We begin with a nanobody sitting against the ribosomal processing cysteine protease Prp, from a bacterium of the candidate phyla. The target sequence may represent just one domain of the protein.

Here is the target: MVEVFFPRPVGTRLRLKVTGHARADTKGKDPVCAAVSALVQIFLGGMEREVQATVEGIFEEGLCDVQVAVKPSRQAEFTAISRVFRFGFEKLAQDYPSHIRIVN

And here is the starting nanobody: QVQLQESGGGLVQAGGSLRLSCAASGNTSNIYYMGWYRQAPGKERELVAGISRGGSAVYADSVKGRFTISRDNAKNTVYLQMNSLKPEDTAVYYCAVLVRKGRGDFQLSKYWGQGTQVTVSS

The two are predicted to dock like this:
């Protein structure tokens, strides 16, 4: 089970937490984990590139827990991008309910 | 390319302390995350502790309250202070770092050290 914590932003800040990446070795193949990982990486990289977000946090096998922040002048864009990606995670959880759960 | 040099391992009696160090060299400007892992004989390599650039830390349950991870970003060095050591802590301890390829690229490359032996005698 992959758990995704993706709340609405508080002003210029958002915490993203994803737990349940279970595999340390490279032999495991899990298309659900791959899809979640792709959304996380595109979200973080996109925020950094497009709105000059800062990303700080923890990356380990089975744990991603990061804070994303932007300058106030980028808050509207930050909010819009966050809504798109929250829909993406919600859609994955809807499509794979036995593998992905949204937590709030 | 990043190279890692661990130091500080050795033999210690149960209840004792050791401090491990891992210095990163080479192309170190994009080190994002540093961690300590260990592998005991006959077991899989496991996370001991990890620390982000900003100082956020995570610990394995078996070491919480006994081990402390810290880092010096200016020296690209990570430390593991190990207190109240137990024979069960006996393992090869490995340093690892996660390096970003560039701005906007959040795929990370992991580099491993060669390991340092920690032996805790009863």
């Amino acid at each position: 089970m992959v758990e995704v914590f993706f709340p609405r932003p508080v002003g210029t800040r958002l915490r993203l937490k994803v737990t349940g990446h279970a595999r340390a070795d490279t032999k495991g193949k899990d298309p659900v984990c791959a899809a979640v990982s792709a959304l996380v990486q595109i979200f973080l990289g996109g925020m950094e590139r497009e709105v000059q977000a800062t990303v700080e946090g923890i990356f380990e096998e089975g744990l991603c827990d990061v804070q994303v922040a932007v300058k106030p002048s980028r808050q509207a864009e930050f909010t819009a991008i966050s809504r798109v990606f929250r829909f993406g995670f919600e859609k994955l959880a809807q499509d794979y309910p036995s593998h992905i759960r949204i937590v709030n | 390319q990043v190279q890692l040099q661990e130091s500080g391992g050795g033999l210690v009696q149960a209840g004792g302390s050791l401090r491990l160090s891992c210095a990163a060299s080479g192309n170190t400007s994009n080190i994002y995350y540093m961690g300590w892992y260990r592998q005991a004989p006959g077991k899989e390599r496991e996370l001991v502790a990890g620390i982000s650039r900003g100082g956020s830390a995570v610990y394995a349950d078996s070491v919480k309250g006994r081990f402390t991870i810290s880092r010096d970003n200016a020296k690209n060095t990570v430390y593991l202070q190990m207190n109240s050591l137990k024979p069960e802590d006996t393992a090869v301890y490995y340093c690892a770092v996660l390096v970003r390829k560039g701005r906007g690229d959040f795929q990370l490359s992991k580099y491993w050290g060669q390991g340092t032996q920690v032996t805790v005698s009863s």

Residues are numbered sequentially along each chain, so the nanobody's numbers do not follow an antibody scheme. Every structure we look at is a model, and every effect on binding is computed rather than measured.

The nanobody covers a helix and a neighbouring stretch of strand. From its CDR1, Y32 lies against target F59 and hydrogen bonds to the backbone of G57, while Y33 rests on target I58 and E60 and hydrogen bonds to E60. Framework residues Y37 and L47 also meet that glutamate. From CDR2, S52 and the backbone of G54 hydrogen bond to target E56, and V58 leans on target I58 and L63.

CDR3 takes the helix. Its R100 forms a salt bridge with target E48, the backbone of G104 hydrogen bonds to the same residue, and Q107 hydrogen bonds to target Q41. The binder's F106 spans helix and strand, touching target L44, V55 and F59.

Each step changes the working design, meaning the best one so far.

## Step 1: Y32F

We take the hydroxyl off a CDR1 tyrosine with Y32F, and the predicted effect is positive. The hydrogen bond to target G57 goes, and the ring trades its contact with F59 for a seat along V55, E56 and G57. Elsewhere, binder K110 gains a salt bridge with target E60. Perhaps the ring settles better when it has no hydroxyl to satisfy, though the new bridge may contribute too. Y32F enters the working design.

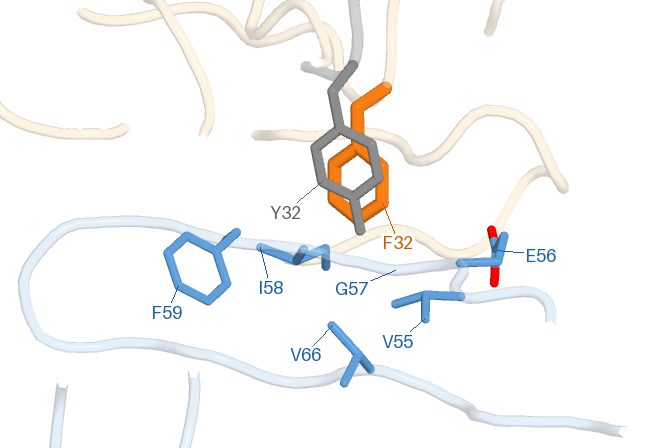
Y32F beside target V55 through F59 and V66, with the old side chain in gray, the new one in orange and the target's residues in blue. Here and below, any dashes link polar atoms that lie close in one sampled model; the text goes by what most predictions agree on, which may be fewer bonds.

## Step 2: R53Y

In CDR2, R53Y leaves predicted binding about where it was. Both the arginine and the tyrosine only graze target E56. With so little contact, exchanging a charge for a ring seems to matter little, and we keep R53.

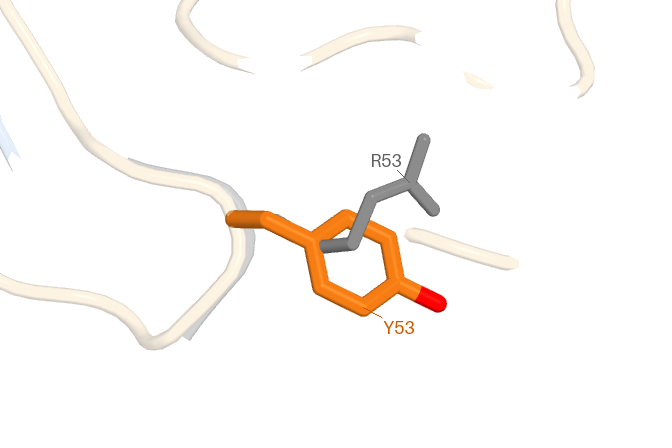
R53Y in close-up, with no target residue near enough to be drawn.

## Step 3: G104A

G104A adds a methyl group in CDR3, and the model sees no real difference. The backbone hydrogen bond to target E48 is lost, and the alanine merely brushes G45 and R49. Meanwhile binder F106 comes into contact with E48, which may offset the loss. The glycine stays.

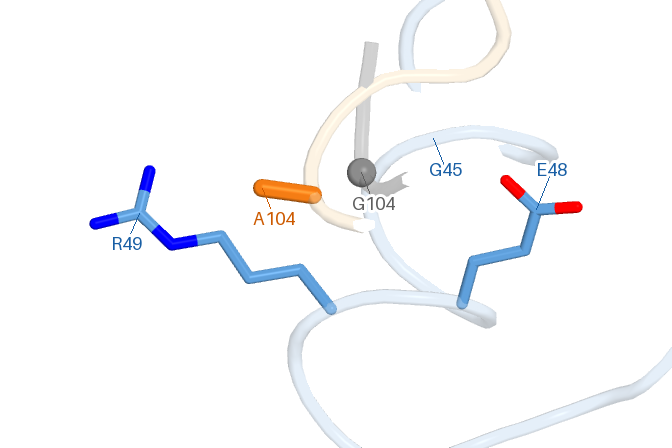
G104A near target G45, E48 and R49.

## Step 4: Y33L

With Y33L, back in CDR1, the nanobody is predicted to bind more weakly. Leucine still touches target I58, but it gives up the contact with E60 and has no polar group to hydrogen bond there. The neighbours shift as well: binder F32 leaves target V55 and E56 for F59, L98 meets target E60, and F106 meets target G45. The likely lesson is that position 33 should offer the glutamate a polar partner. We set this change aside.

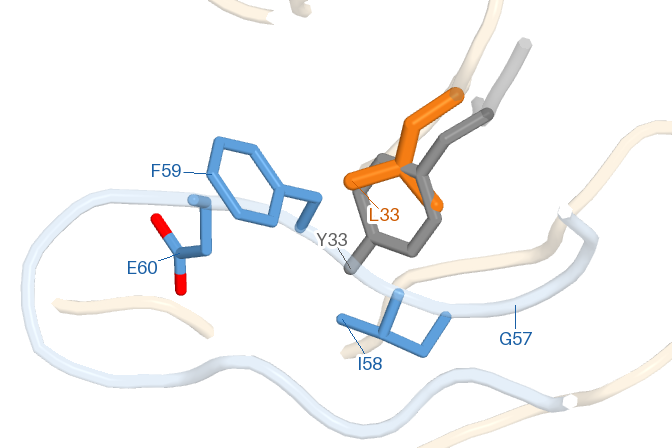
Y33L against target G57, I58, F59 and E60.

## Step 5: G55N

The predicted effect of G55N, in CDR2, is neutral. The glycine lies at the fringe of target E56, and the asparagine finds no lasting contact at all. The loop apparently has room for a side chain here but no use for this one, so the working design is unchanged.

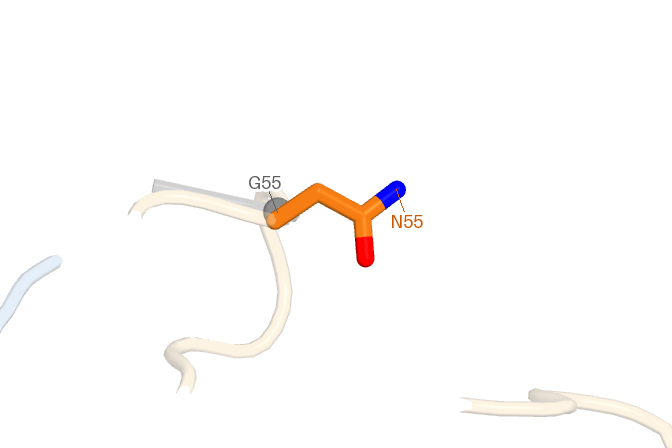
G55N in close-up, where no target residue is close enough to show.

## Step 6: G104E

We return to CDR3 for G104E, which is predicted to bind about as well as the working design. Like alanine, glutamate loses the backbone hydrogen bond to target E48 and only skims G45 and R49. You might expect a salt bridge with that arginine, but none appears. Elsewhere, the backbone of binder R53 picks up a hydrogen bond to target E56. The bond made by G104 looks dispensable, but with nothing gained overall we keep glycine.

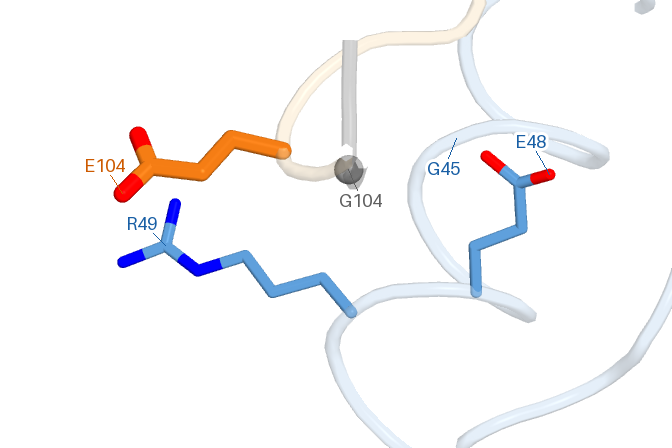
G104E with target G45, E48 and R49.

## Step 7: F32L

F32L makes the nanobody far less likely to bind, by the model. The phenylalanine lay along target V55, E56 and G57, but with leucine the complex cannot be placed reliably, so we have no new contacts to read. A plausible explanation is that a flat ring fits over the backbone at a glycine in a way that a branched chain cannot. F32 remains.

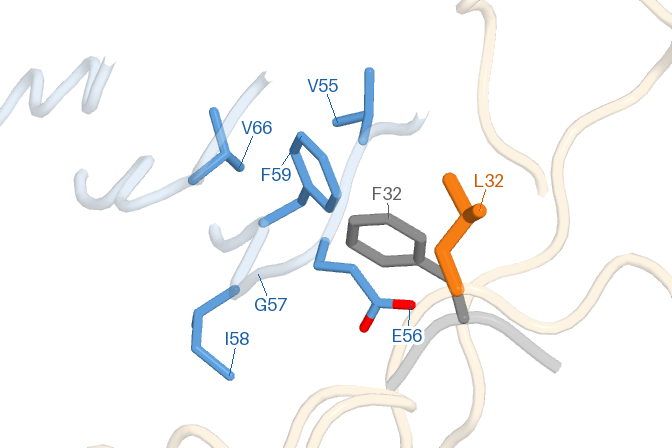
F32L beside target V55 through F59 and V66.

## Step 8: F106L

The same substitution in CDR3, F106L, has a negative predicted effect. Phenylalanine reaches target L44 on the helix and V55 and F59 on the strand, whereas leucine holds only L44. Binder F32 now touches target F59, evidently without making up the difference. Leucine is hydrophobic, but it seems too small to span this patch, and we keep the ring.

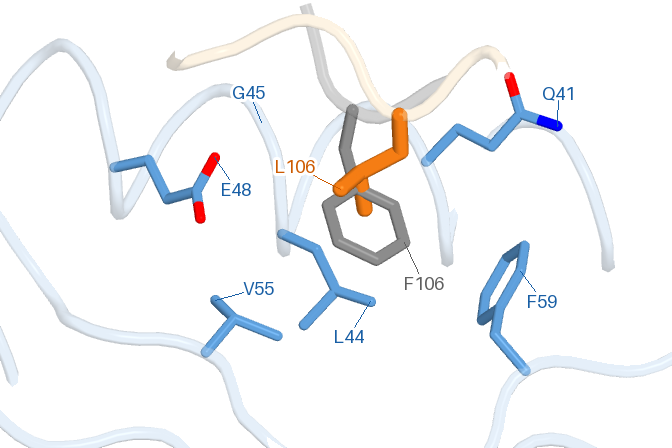
F106L among target Q41, L44, G45, E48, V55 and F59.

## Step 9: G54N

G54N, in CDR2, makes no appreciable difference to predicted binding. Asparagine hydrogen bonds to target E56, as the glycine backbone did, while binder S52 loses its own bond to that residue. This looks like a reshuffling of partners around the glutamate, and we do not carry it forward.

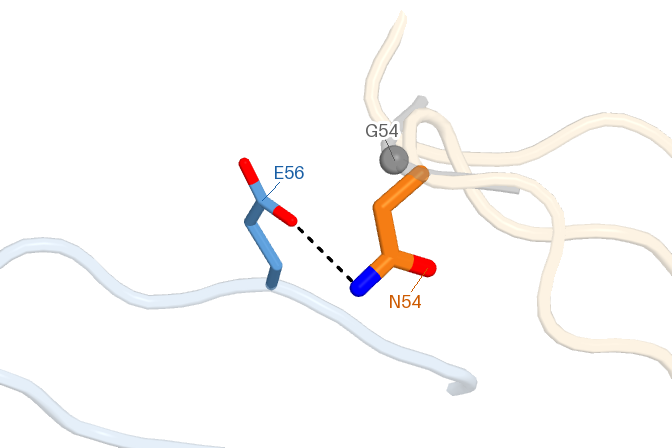
G54N next to target E56.

## Step 10: F32I

For F32I, the predicted effect is strongly negative. As with leucine, the model finds no trustworthy arrangement of the complex once the ring over target V55, E56 and G57 is gone. Moving the branch point does not help, which suggests that this spot needs shape as well as hydrophobicity. We stay with F32.

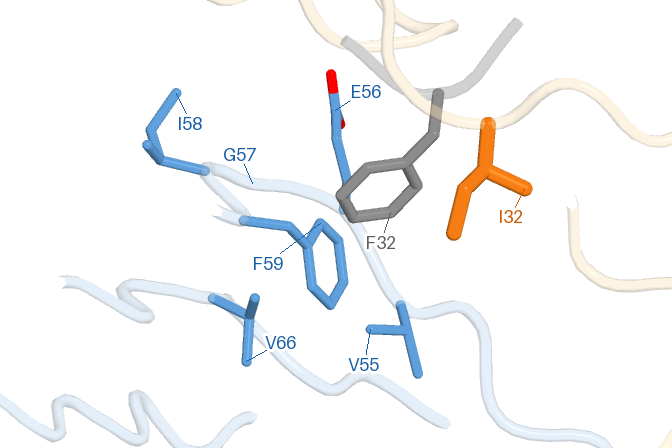
F32I alongside target V55 through F59 and V66.

## Step 11: Y33Q

With Y33Q, the nanobody is predicted to bind much more tightly. Glutamine keeps what tyrosine had, resting on target I58 and E60 and hydrogen bonding to E60, and it adds a hydrogen bond to the backbone of F59.

A glutamine amide can both donate and accept, and its flexible stem can bring it close to a strand's backbone. That probably explains the gain, and it fits the result with leucine, which could make neither polar contact. Y33Q joins Y32F in the working design.

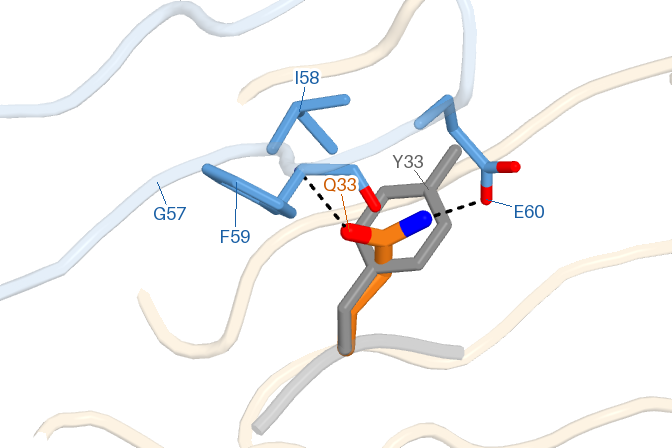
Y33Q against target G57, I58, F59 and E60.

## Step 12: D105L

The predicted effect of D105L, in CDR3, is positive. The aspartate hardly reached target G45, while leucine settles against Q41 and I42 on the helix. Next door, binder F106 now touches Q41 too, and their backbones form a hydrogen bond. It seems that replacing a little-used charge with a nonpolar side chain seats the loop more closely on the helix. We carry D105L forward.

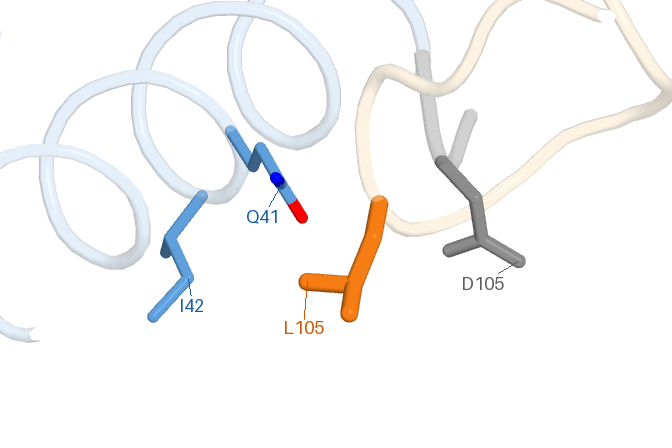
D105L beside target Q41 and I42, with the old binder laid onto the new pose.

## Step 13: R100Q

R100Q removes a charge from CDR3, and the design is predicted to bind more weakly. The salt bridge with target E48 becomes a neutral hydrogen bond. The backbone of binder F106 gains a bond to E48, but L105 comes away from target Q41 and I42, and F32 loses a contact it has by now made with target I58. The charged pair may therefore help to position the whole loop. We keep the arginine.

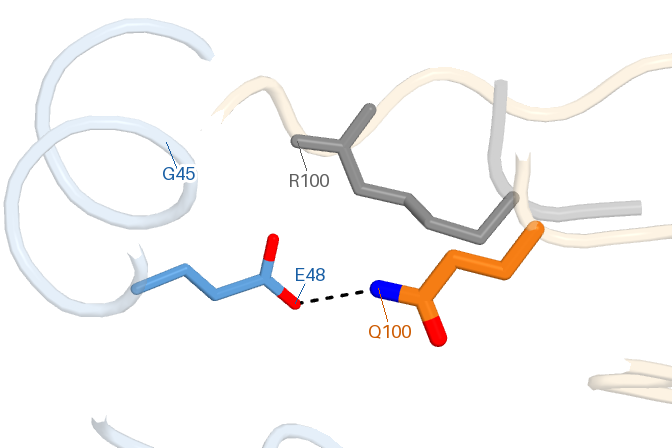
R100Q near target G45 and E48.

## Step 14: F32V

By the model, F32V makes binding less likely. The ring covers target V55 through I58, while valine scarcely reaches G57. Binder L98 gains contact with target F59, but K110 loses its salt bridge with target E60.

The predicted loss is milder than with leucine or isoleucine. The contacts do not say why, and the working design has changed since those steps. Still, every aliphatic residue tried here falls short of the ring, and F32 stays.

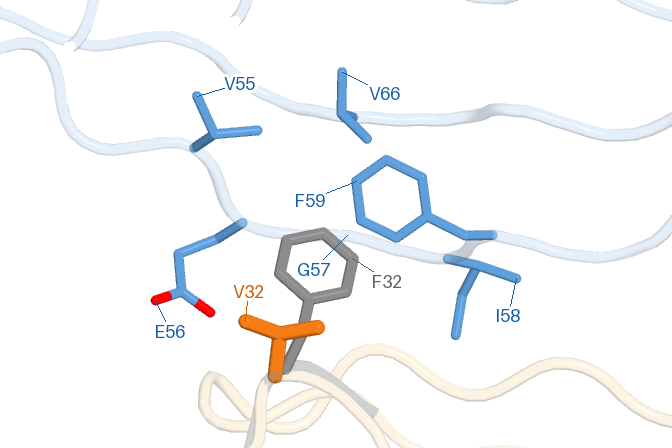
F32V with target V55 through F59 and V66.

## Step 15: R100Y

R100Y has a large negative effect on predicted binding. Tyrosine lies against target E48 and hydrogen bonds to it, but the salt bridge is gone, and framework Y37 no longer rests against target E60. Both neutral replacements keep a hydrogen bond and both do worse than arginine, which points to the charge. The stiff, bulky ring may account for the extra cost here. R100 is retained.

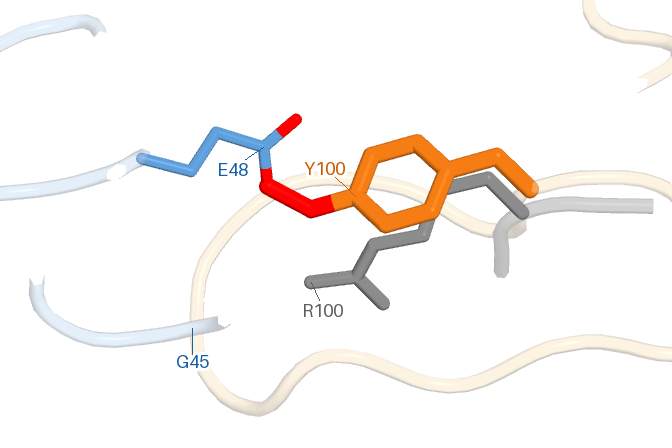
R100Y beside target G45 and E48.

## Step 16: F106L

We try F106L again, now with Q33 and L105 in place, and the nanobody is predicted to bind far more weakly. In this design phenylalanine touches target Q41, L44, E48, V55 and F59, and its backbone bonds to that of Q41. Leucine keeps only the contacts with Q41 and F59 and loses the backbone bond, while binder F32 parts from target I58. The penalty is larger than in step 8, probably because more of the interface now depends on this ring. We keep F106.

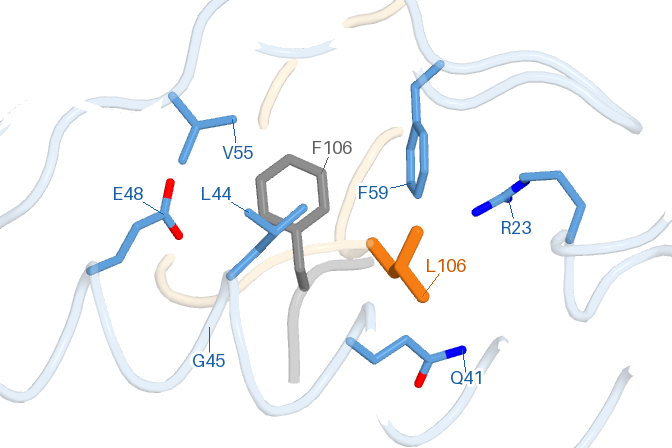
F106L among target R23, Q41, L44, G45, E48, V55 and F59.

## Step 17: F106W

F106W enlarges the ring, and predicted binding is essentially unchanged. Tryptophan preserves the contacts of phenylalanine, including the backbone bond with target Q41. It also reaches G45 and hydrogen bonds to E48. The site evidently accepts a bigger aromatic, but extra contacts need not bring a gain, and the working design keeps phenylalanine.

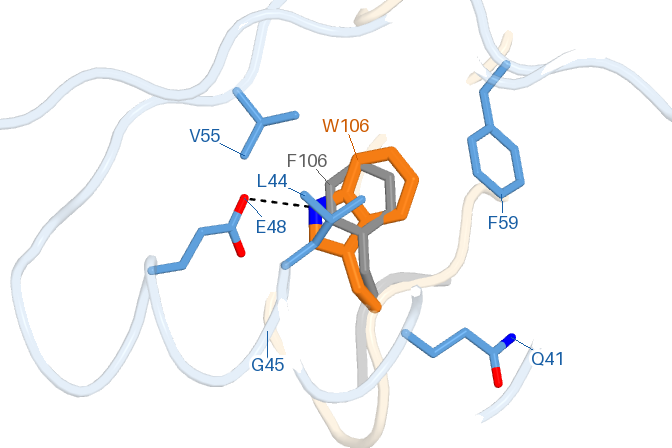
F106W among target Q41, L44, G45, E48, V55 and F59.

## What this target wants

The best design overall is Y32F+Y33Q+D105L. It is predicted to bind much more tightly than the starting nanobody, and the model is confident of its interface.

Here is its sequence: QVQLQESGGGLVQAGGSLRLSCAASGNTSNIFQMGWYRQAPGKERELVAGISRGGSAVYADSVKGRFTISRDNAKNTVYLQMNSLKPEDTAVYYCAVLVRKGRGLFQLSKYWGQGTQVTVSS

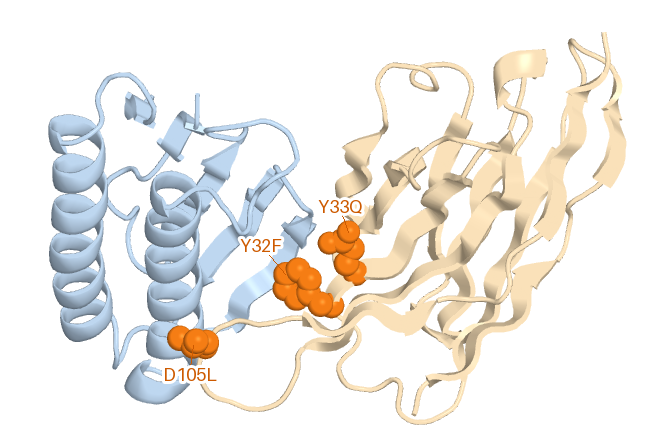
The whole final complex, with the target in pale blue, the binder in pale orange and the side chains that differ from the start as orange spheres.

Along the target's strand, the predictions favor a flat aromatic ring at binder position 32, covering V55 through I58, with phenylalanine ahead of tyrosine. At binder position 33 they favor glutamine, which hydrogen bonds to both the backbone of target F59 and the side chain of E60. Binder Y37, L47 and K110 also gather around that glutamate, although no step changes them.

On the helix, the predictions favor arginine at binder position 100 to pair with target E48, and a nonpolar leucine at 105 against target Q41 and I42. Between helix and strand they call for a large aromatic at binder position 106, either phenylalanine or tryptophan.

They argue against aliphatic side chains in place of the rings at 32 and 106, against a purely nonpolar residue at 33, and against losing the charge at 100. Binder positions 53, 54, 55 and 104 tolerate the changes tried, but show no predicted gain from them.